# Fitting an antibody to the strands of a bacterial protein

How does an antibody hold on to a run of β-strands where greasy side chains sit among hydroxyls and acids? Covering the nonpolar groups can pay, but every polar group stripped of water needs a new partner. That was the problem posed by this site on a putative ATP/GTP-binding protein from bacteria.

The target sequence, possibly a single domain, was: MTWASRSEGTGQTSTPEELLGAAHAACFSMAFAKVLGDEGTPPETIQATAAVTFSQGTGITGSHLLVSATVPGLTSERFAELAEQAKQNCPVSVALAGVTVTLEASLA

The starting antibody Fv was: VH: EVQLVQSGAEVKKPGSSVKVSCKASGGSLRDYSISWVRQAPGQGLEWMGVIIPLLDKTNYAQKFQGRVTITADESTSTAYMELSSLRSEDTAVYYCARRDVAGGGGGLRVYWGQGTLVTVSS VL: NFMLTQPHSVSESPGKTVTISCTRSSGDITNHYVQWYQQRPGSAPTTVIYDNSNRPSGVPDRFSGSIDSSSNSASLTISGLKTEDEADYYCQSSASVSFAWVFGGGTKLTVL

Co-folded model of the target and the binder:
């Protein structure tokens, strides 16, 4: 089984928030693939993006993950639980503990 | 400034279809979701569905499943909503609404089109 | 598969403060951002609060948004109420697993 992240590539700098979003989405996708594999339901695809919130005068205030994945044999309820677990445990989410991190996830 | 410009008002007969366009100025649809929301006279806002081109994903509200089709043309920065088998209760203002899904410095703010009145009458 | 419940109407005098509630029927409201929209008669909605508490450029700082996890609700607070604030106000949040938007039923604010 394979998966893909839709984060931007490495080495190309746009804005700090775009790079942070790409890193967060990539980190989430890797953590989510591991969590899904450990459940015995490996994913066929994972597509993720993260919209990083920048507030003038304050800086980065949040990161919002949007995820669509194809996972044969997984219920919507369990999918949501495992996606939340991956969000909480991925290293970039842990590094972002001081800002708001949210997730919308859809089983394809 | 972000602008969403929708096609003009339409008068339709029951049983026909309508296709409403929503053109985004100042950027590519790649980084956004486009939701369609309608509002019948005197009523609240009702979500119909969404297209998220970056995720290759389209979802519809159960009420409209089978009657609504939402598409996007990234080359023209235009989204479309087509509603078929029209009935009088489909008379409403139809809005497109854009949300940033990839980060872009403007926050996760939703921007609304001006609305398109669709009147279904015999 | 959740609802957002708002009061049908609220009213208050100019200069006073009004708070409009938005209660989520199931699922933790803190897991998804809440948006607030203002709609004047004959006009499209406009965003007054996004991501729970952020104001878009051009929205006065007398508009504020907050979340109360214990009541599973969001609130829009408008202080220093002006007659121009008279409008319908809608909250909106997302479903966990479908990208679906759910709107509250709307609150008509009357400024007396």
């Amino acid at each position: 089984m394979t998966w893909a992240s839709r984060s931007e590539g490495t080495g190309q700098t746009s804005t700090p928030e775009e790079l942070l979003g790409a890193a967060h989405a990539a980190c989430f996708s890797m953590a989510f693939a591991k969590v899904l594999g450990d459940e015995g339901t490996p994913p066929e695809t994972i597509q993720a993006t993260a919209a990083v919130t920048f507030s003038q005068g304050t800086g980065i205030t949040g990161s919002h993950l949007l995820v669509s994945a194809t996972v044969p044999g997984l219920t919507s309820e369990r999918f949501a639980e495992l996606a939340e677990q991956a969000k909480q445990n991925c290293p970039v989410s842990v590094a972002l503990a001081g800002v708001t991190v949210t997730l919308e996830a859809s089983l394809a | 400034e972000v602008q969403l410009v929708q096609s003009g008002a339409e008068v339709k007969k029951p049983g026909s279809s309508v296709k409403v366009s929503c053109k985004a100025s100042g950027g590519s649809l790649r980084d956004y979701s486009i939701s369609w929301v309608r509002q019948a006279p005197g009523q609240g806002l009702e979500w119909m569905g969404v297209i998220i081109p970056l995720l290759d994903k389209t979802n519809y509200a159960q009420k409209f499943q089978g009657r609504v089709t939402i598409t996007a043309d990234e080359s023209t920065s235009t989204a479309y909503m087509e509603l078929s088998s029209l009935r009088s209760e489909d008379t409403a203002v139809y809005y497109c609404a854009r949300r940033d899904v990839a980060g872009g410095g403007g926050g996760l703010r939703v921007y609304w089109g001006q609305g398109t009145l669709v009147t279904v009458s015999s | 598969n959740f609802m957002l419940t708002q009061p049908h109407s609220v009213s208050e005098s100019p200069g006073k403060t009004v708070t409009i509630s938005c209660t989520r029927s199931s699922g933790d409201i803190t897991n998804h951002y809440v948006q607030w929209y203002q709609q004047r008669p004959g006009s499209a909605p406009t965003t007054v609060i996004y991501d729970n508490s952020n104001r878009p450029s051009g929205v006065p700082d007398r508009f504020s948004g907050s979340i109360d996890s214990s009541s599973n609700s969001a609130s829009l607070t408008i202080s220093g109420l002006k007659t121009e604030d008279e409008a319908d106000y809608y909250c909106q949040s997302s479903a966990s697993v479908s990208f679906a938007w759910v709107f509250g039923g709307g609150t008509k604010l009357t400024v007396l």

Every structure and binding outcome here came from computational prediction rather than measurement. H: and L: mark the binder's heavy and light chains, and target residues have no prefix. Numbering is sequential along each chain rather than by an antibody scheme.

At the start, H:Leu55, H:Val101 and L:Phe99 surrounded the target's Leu66, while H:Arg99 formed a salt bridge with Glu104. In each round, a script mutated the best design so far, the incumbent.

## Round 1

The predicted effect on binding of arginine in place of H:Lys57 and serine in place of H:Ala102, judged against the incumbent, was neutral. In CDR-H2, the lysine had only grazed the target, whereas arginine hydrogen-bonded to Ser68 and Ser106 and rested against Ala108. The CDR-H3 serine stayed peripheral. Perhaps the new bonds merely replaced bonds to water. Neither mutation was kept.

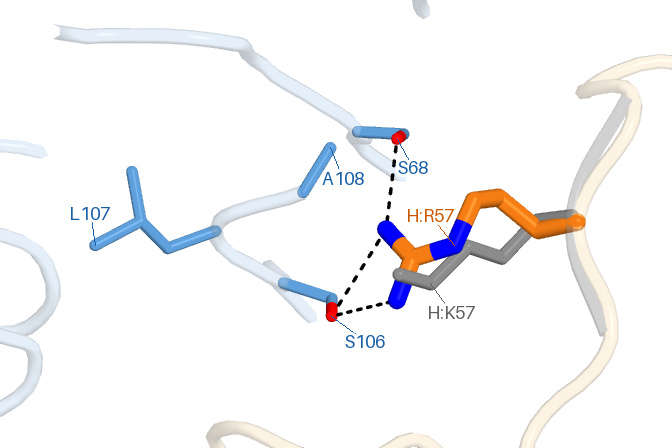
Arginine (orange) in place of H:Lys57 (gray), with the target's Ser68, Ser106, Leu107 and Ala108 in blue. Here and below, any dashes link polar atoms that lie close in one sampled model; some don't hold up in repeat predictions, and the text doesn't count them.

## Round 2

What happened to modelled binding with serine in place of L:Ala95 was that it stayed put. Both side chains at this CDR-L3 position just brushed Glu104, so the added hydroxyl apparently found no useful partner. The incumbent stood.

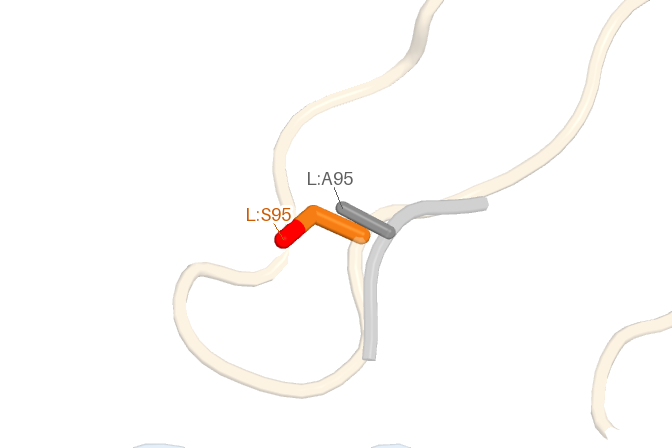
Serine in place of L:Ala95, with no target residue near enough to draw.

## Round 3

When the binder received valines in place of H:Ala102 and H:Gly103 and methionine in place of L:Phe99, predicted binding went down sharply. The phenylalanine in CDR-L3 had lain across Leu66, Glu104 and Ser106, while the two small CDR-H3 residues had skimmed the surface. No reliable complex emerged, so losing the ring and stiffening the loop both remained possible causes. The variant was dropped.

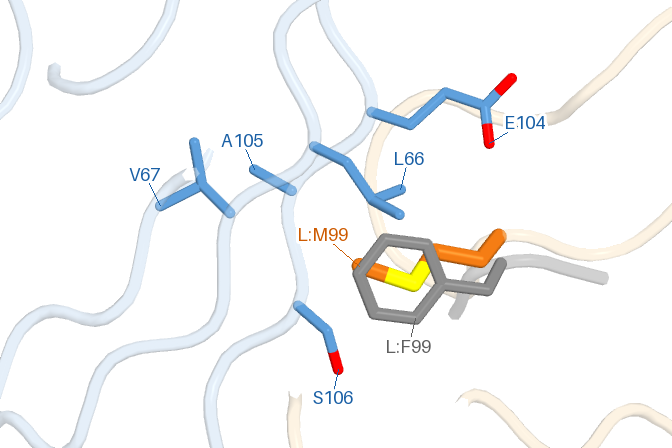
Methionine in place of L:Phe99, shown with Leu66, Glu104 and Ser106.

## Round 4

Valine in place of H:Leu108, isoleucine in place of L:Ser98 and valine in place of L:Phe99 were flagged by the prediction as probably far looser than the incumbent, and were discarded. H:Leu108 had covered Ala51 and His64, whereas L:Ser98 had made little contact. The short valines may have failed to reach His64 and Leu66, although the binder's placement was too uncertain to tell.

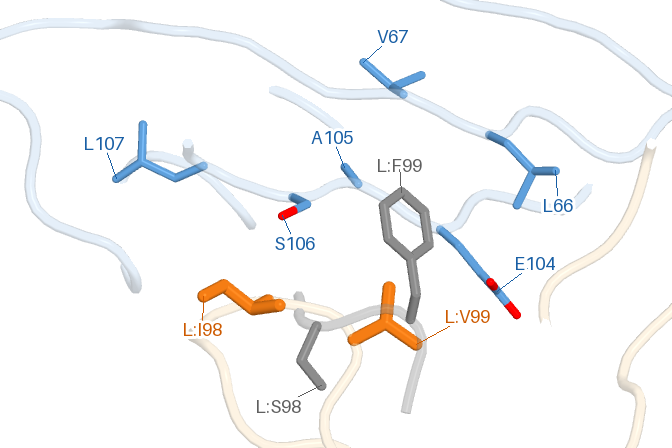
Valine in place of L:Phe99 and isoleucine in place of L:Ser98, with Leu66, Glu104, Ala105 and Ser106.

## Round 5

With tyrosine in place of H:Leu55, serine in place of H:Asp56 and isoleucine in place of L:Ser98, the complex was expected to form less readily. The CDR-H2 leucine had sat against Gln47, Ala48, Leu66 and Ser68. Tyrosine kept most of that and hydrogen-bonded to the backbone of Thr49 and Leu66, while the other two positions offered little.

Elsewhere, CDR-L1 gained bonds to Lys87 and Leu103, but those from H:Val101 to Thr49 and L:Asp51 to Thr53 disappeared. Satisfying the hydroxyl may have disturbed the wider fit. The incumbent stayed.

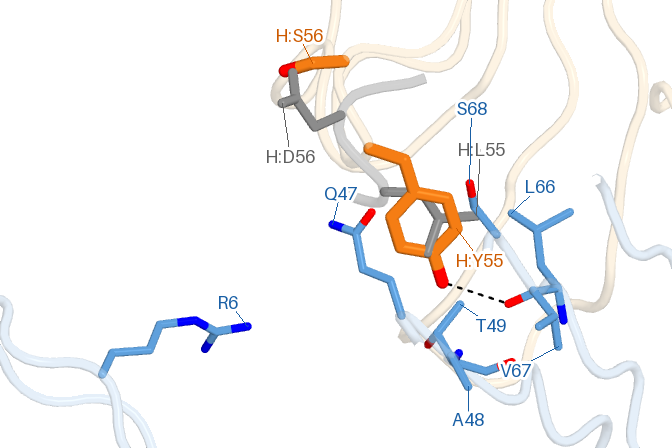
Tyrosine in place of H:Leu55 and serine in place of H:Asp56, with Gln47, Thr49, Leu66 and Ser68.

## Round 6

With serine in place of H:Leu55 and leucine in place of H:Val101, the variant's computed grip was far looser than before. Both original residues had touched Leu66. Serine offered much less nonpolar surface and leucine needed more room, so the cover over Leu66 may have suffered, but there was no trustworthy pose to check. Both mutations were dropped.

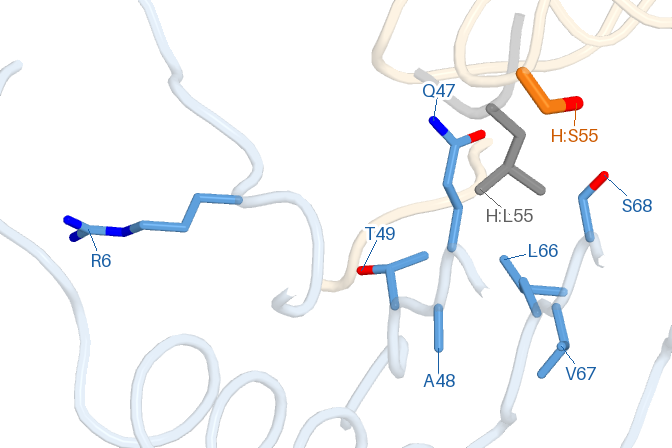
Serine in place of H:Leu55, with Gln47, Ala48, Leu66 and Ser68.

## Round 7

The effect of arginine in place of L:Ser94 was a reduction in predicted binding. The serine had nestled against Glu104. Arginine added a salt bridge to that acid and a hydrogen bond to the Ala105 backbone, but the binder took up a different pose. The charge was complementary, yet the bulk probably did not fit the original arrangement. Serine stayed.

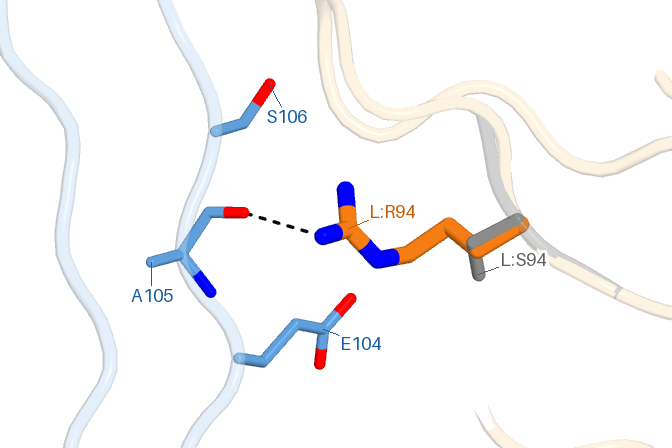
Arginine in place of L:Ser94, with the old binder overlaid on the new pose beside Glu104, Ala105 and Ser106.

## Round 8

What happened with lysine in place of H:Leu54, phenylalanine in place of H:Leu108 and serine in place of L:Phe99 was that modelled binding went down. Lysine kept the contact with Thr49 but lost Arg6, a fellow cation. The new phenylalanine extended to Thr53, and H:Gly104 gained backbone bonds to Val52 and Phe54.

The serine, however, scarcely reached Leu66, Glu104 or Ser106, and hydrogen bonds to Thr49 and Thr53 went missing. The losses seemingly outweighed the gains, and nothing was kept.

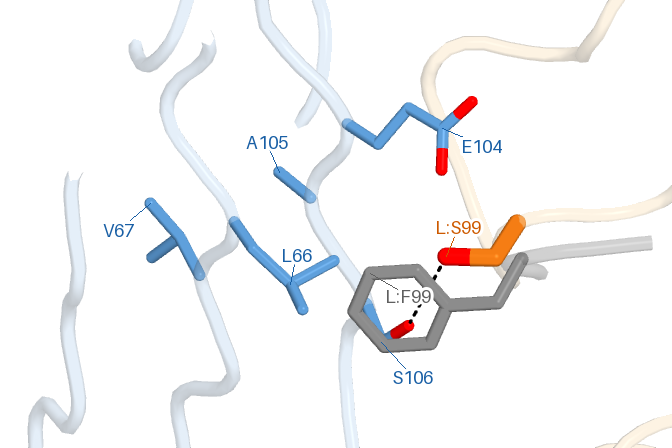
Serine in place of L:Phe99, with Leu66, Glu104 and Ser106.

## Round 9

When histidine in place of L:Ser96 and tyrosine in place of L:Phe99 were applied, predicted binding fell steeply. L:Ser96 had paired its backbone with that of Ala105. A larger residue might have strained that pairing, or tyrosine might have pushed a hydroxyl into a snug contact. Without a dependable structure, the cause stayed open. The incumbent held.

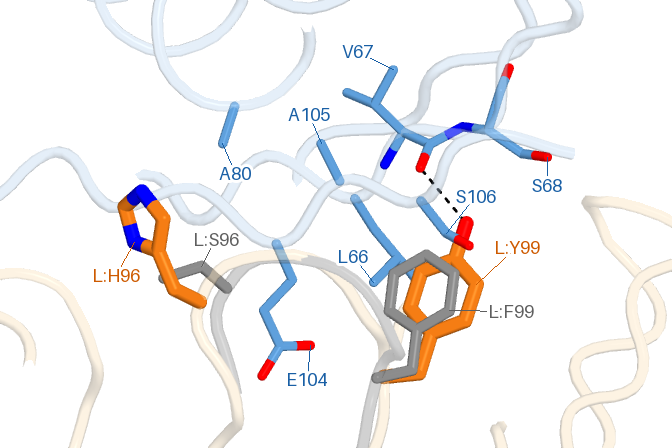
Tyrosine in place of L:Phe99 and histidine in place of L:Ser96, with Leu66, Ala80, Glu104 and Ala105.

## Round 10

Asparagine in place of H:Leu108, glutamate in place of L:His32 and phenylalanine in place of L:Tyr33 were flagged as probably indistinguishable from the incumbent in computed binding. Asparagine gave up leucine's packing. In CDR-L1, phenylalanine kept Thr100 and Thr102 but lost His64, and glutamate brought a like charge near Glu104. H:Val101 gained packing against Thr49, but the contacts did not really explain such tolerance. None was adopted.

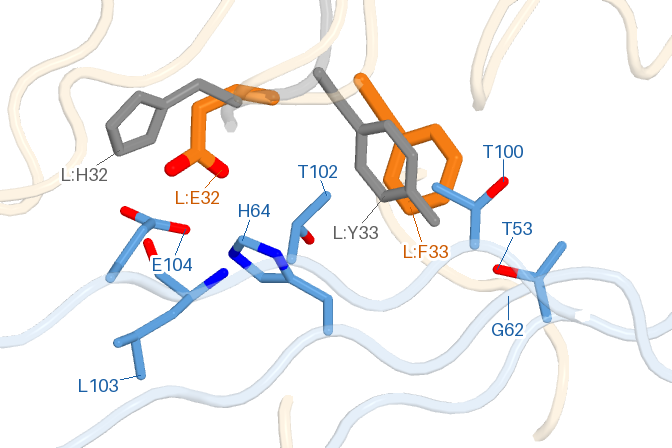
Phenylalanine in place of L:Tyr33 and glutamate in place of L:His32, with His64, Thr100, Thr102 and Glu104.

## Round 11

Once the binder had glutamine in place of H:Val101, isoleucine in place of H:Ala102 and leucine in place of L:Tyr33, its complex was predicted to form more readily. The new CDR-H3 residues made only glancing contact, and leucine retained His64 and Thr102 while releasing Thr100. The hydrogen bonds to Thr49 and Thr53 were lost.

Meanwhile, H:Ile52 settled onto Leu66 and L:Phe99 onto Ala105. Better seating overall was a plausible explanation, though no single mutation could take the credit. All three entered the new incumbent.

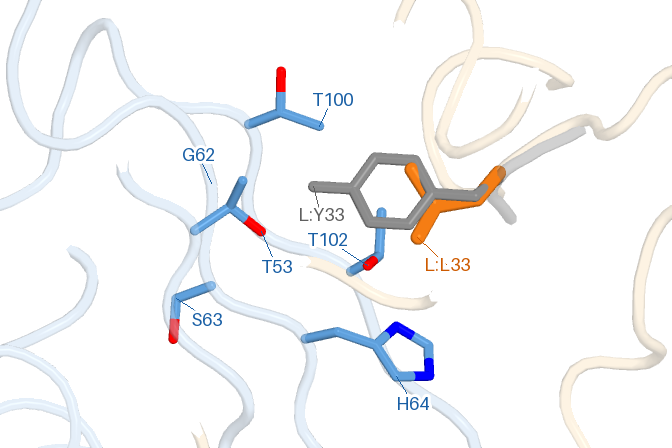
Leucine in place of L:Tyr33, with His64, Thr100 and Thr102.

## Round 12

With phenylalanine in place of H:Leu55 and arginine in place of H:Gly103, the variant's modelled grip was tighter than before. In the incumbent, the leucine had packed only against Leu66, whereas phenylalanine spanned Gln47, Ala48, Leu66, Val67 and Ser68. Arginine formed a salt bridge with Glu18, on a helix that glycine had hardly reached.

A flat ring without tyrosine's hydroxyl plausibly suited these strands, and the charge pair may also have helped. Both mutations were carried forward.

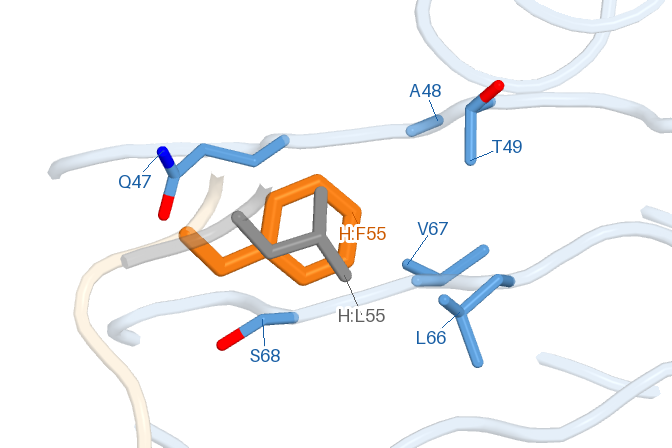
Phenylalanine in place of H:Leu55, with Gln47, Ala48, Leu66, Val67 and Ser68.

## Round 13

The computed effect of phenylalanine in place of L:Ser96, judged against this incumbent, was a reduction in binding. The ring met Ala80, Leu103, Glu104 and Ala105, but the backbone pairing with Ala105 vanished. Despite some gains elsewhere, CDR-H2 also lost the contacts of H:Ile52 with Leu66, H:Lys57 with Leu107 and H:Asn59 with Ser106. The bulk apparently shifted the binder, and serine was retained.

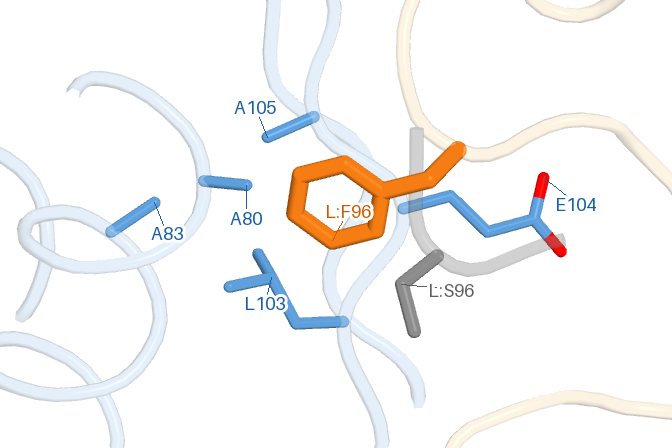
Phenylalanine in place of L:Ser96, with Ala80, Leu103, Glu104 and Ala105.

## Round 14

What happened to predicted binding with leucine in place of H:Ile102 and tryptophan in place of L:Leu33 was that it held about level. Leucine rested on Thr49 as isoleucine had. Tryptophan kept His64 and Thr102 and added a hydrogen bond to Glu104, while L:Asp51 bonded to Thr53 and His64. Losing the salt bridge from H:Arg103 to Glu18 may have cancelled those gains. The incumbent remained.

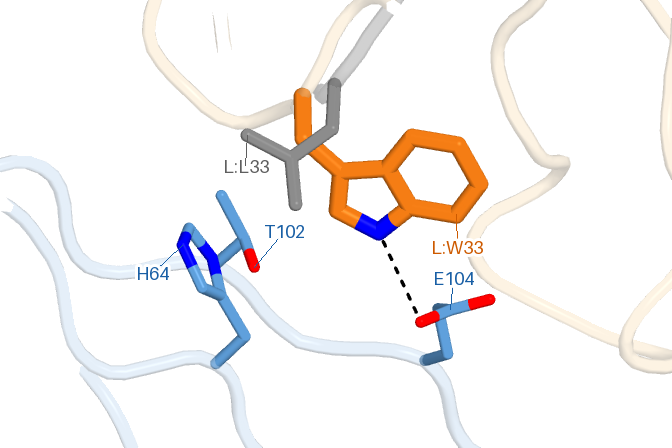
Tryptophan in place of L:Leu33, with His64, Thr102 and Glu104.

## Round 15

When CDR-H3 took threonine in place of H:Gly105 and histidine in place of H:Leu108, modelled binding went down. Histidine preserved the contacts with Ala51 and His64. Threonine touched Glu17 but lacked glycine's backbone bond to Phe54, and the links from H:Arg103 to Glu18 and H:Lys57 to Leu107 also broke. Glycine may have allowed a loop shape that a branched residue resisted. Neither mutation was kept.

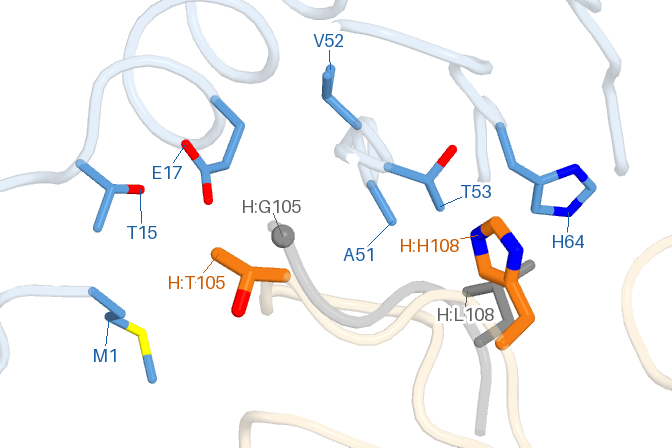
Threonine in place of H:Gly105 and histidine in place of H:Leu108, with Glu17, Ala51 and His64.

## Round 16

Histidine in place of H:Phe55, aspartate in place of L:Leu33 and glutamate in place of L:Asn54 were flagged by the prediction as probably much looser than the incumbent. Histidine hydrogen-bonded to Ser68 but no longer covered Ala48. Aspartate surrendered the packing against His64 and Thr102 and sat close to Glu104, while the CDR-L2 glutamate found no lasting partner. Lost packing and charge repulsion likely acted together, and the set was discarded.

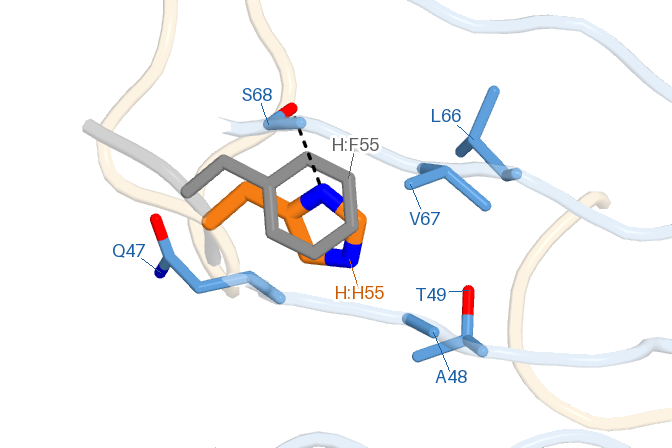
Histidine in place of H:Phe55, with Gln47, Ala48, Leu66 and Ser68.

## Round 17

With alanine in place of L:Val97, the complex was expected to form more readily. Valine had pressed against Ala80 on a target helix, which alanine only brushed. H:Phe55 gained Thr49, while H:Ile102 lost its packing there and L:Leu33 released His64. Trimming CDR-L3 may have let the binder settle, although the contacts offered no clear explanation. The alanine was kept.

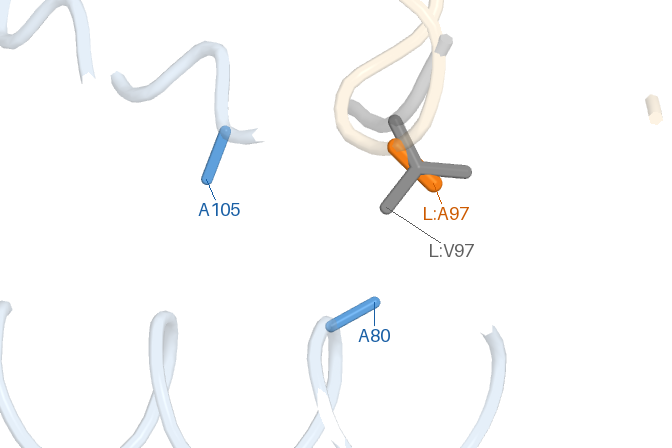
Alanine in place of L:Val97, with Ala80 and Ala105.

## What the predictions favored

The best design emerged from round 17, with predicted binding far better than at the start. It carried the new residues H:Phe55, H:Gln101, H:Ile102, H:Arg103, L:Leu33 and L:Ala97.

Its sequence was: VH: EVQLVQSGAEVKKPGSSVKVSCKASGGSLRDYSISWVRQAPGQGLEWMGVIIPLFDKTNYAQKFQGRVTITADESTSTAYMELSSLRSEDTAVYYCARRDQIRGGGGLRVYWGQGTLVTVSS VL: NFMLTQPHSVSESPGKTVTISCTRSSGDITNHLVQWYQQRPGSAPTTVIYDNSNRPSGVPDRFSGSIDSSSNSASLTISGLKTEDEADYYCQSSASASFAWVFGGGTKLTVL

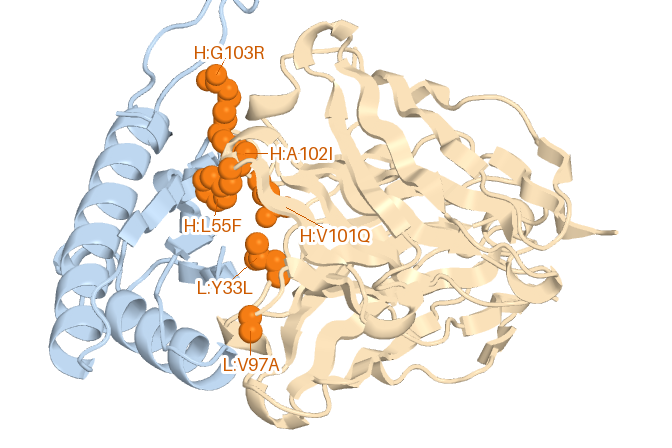
The whole final complex, with the target pale blue, the binder pale orange and side chains that differ from the start as orange spheres.

So what did this target want? The predictions favored a largely nonpolar cover over Leu66, built from aromatic H:Phe55 and L:Phe99 with help from H:Ile52 and H:Gln101. Every variant that replaced L:Phe99 or put a polar group at H:55 fared worse, although each carried other mutations too. At L:33, beside Thr102, leucine or an aromatic ring was acceptable.

Around that center, they favored H:Arg99 and H:Arg103 opposite Glu104 and Glu18, with hydrogen bonds from H:Lys57 to Leu107 and H:Asn59 to Ser106. Small residues suited the close approaches: H:Gly105 and L:Ser96 for backbone pairing, L:Ser94 beside Glu104, and L:Ala97 near Ala80.

They disfavored bulk at L:94 and L:96 and, less certainly, branching at H:105 or an acid at L:33. Above all, they warned against buying an attractive local contact at the cost of the fit across the rest of the site.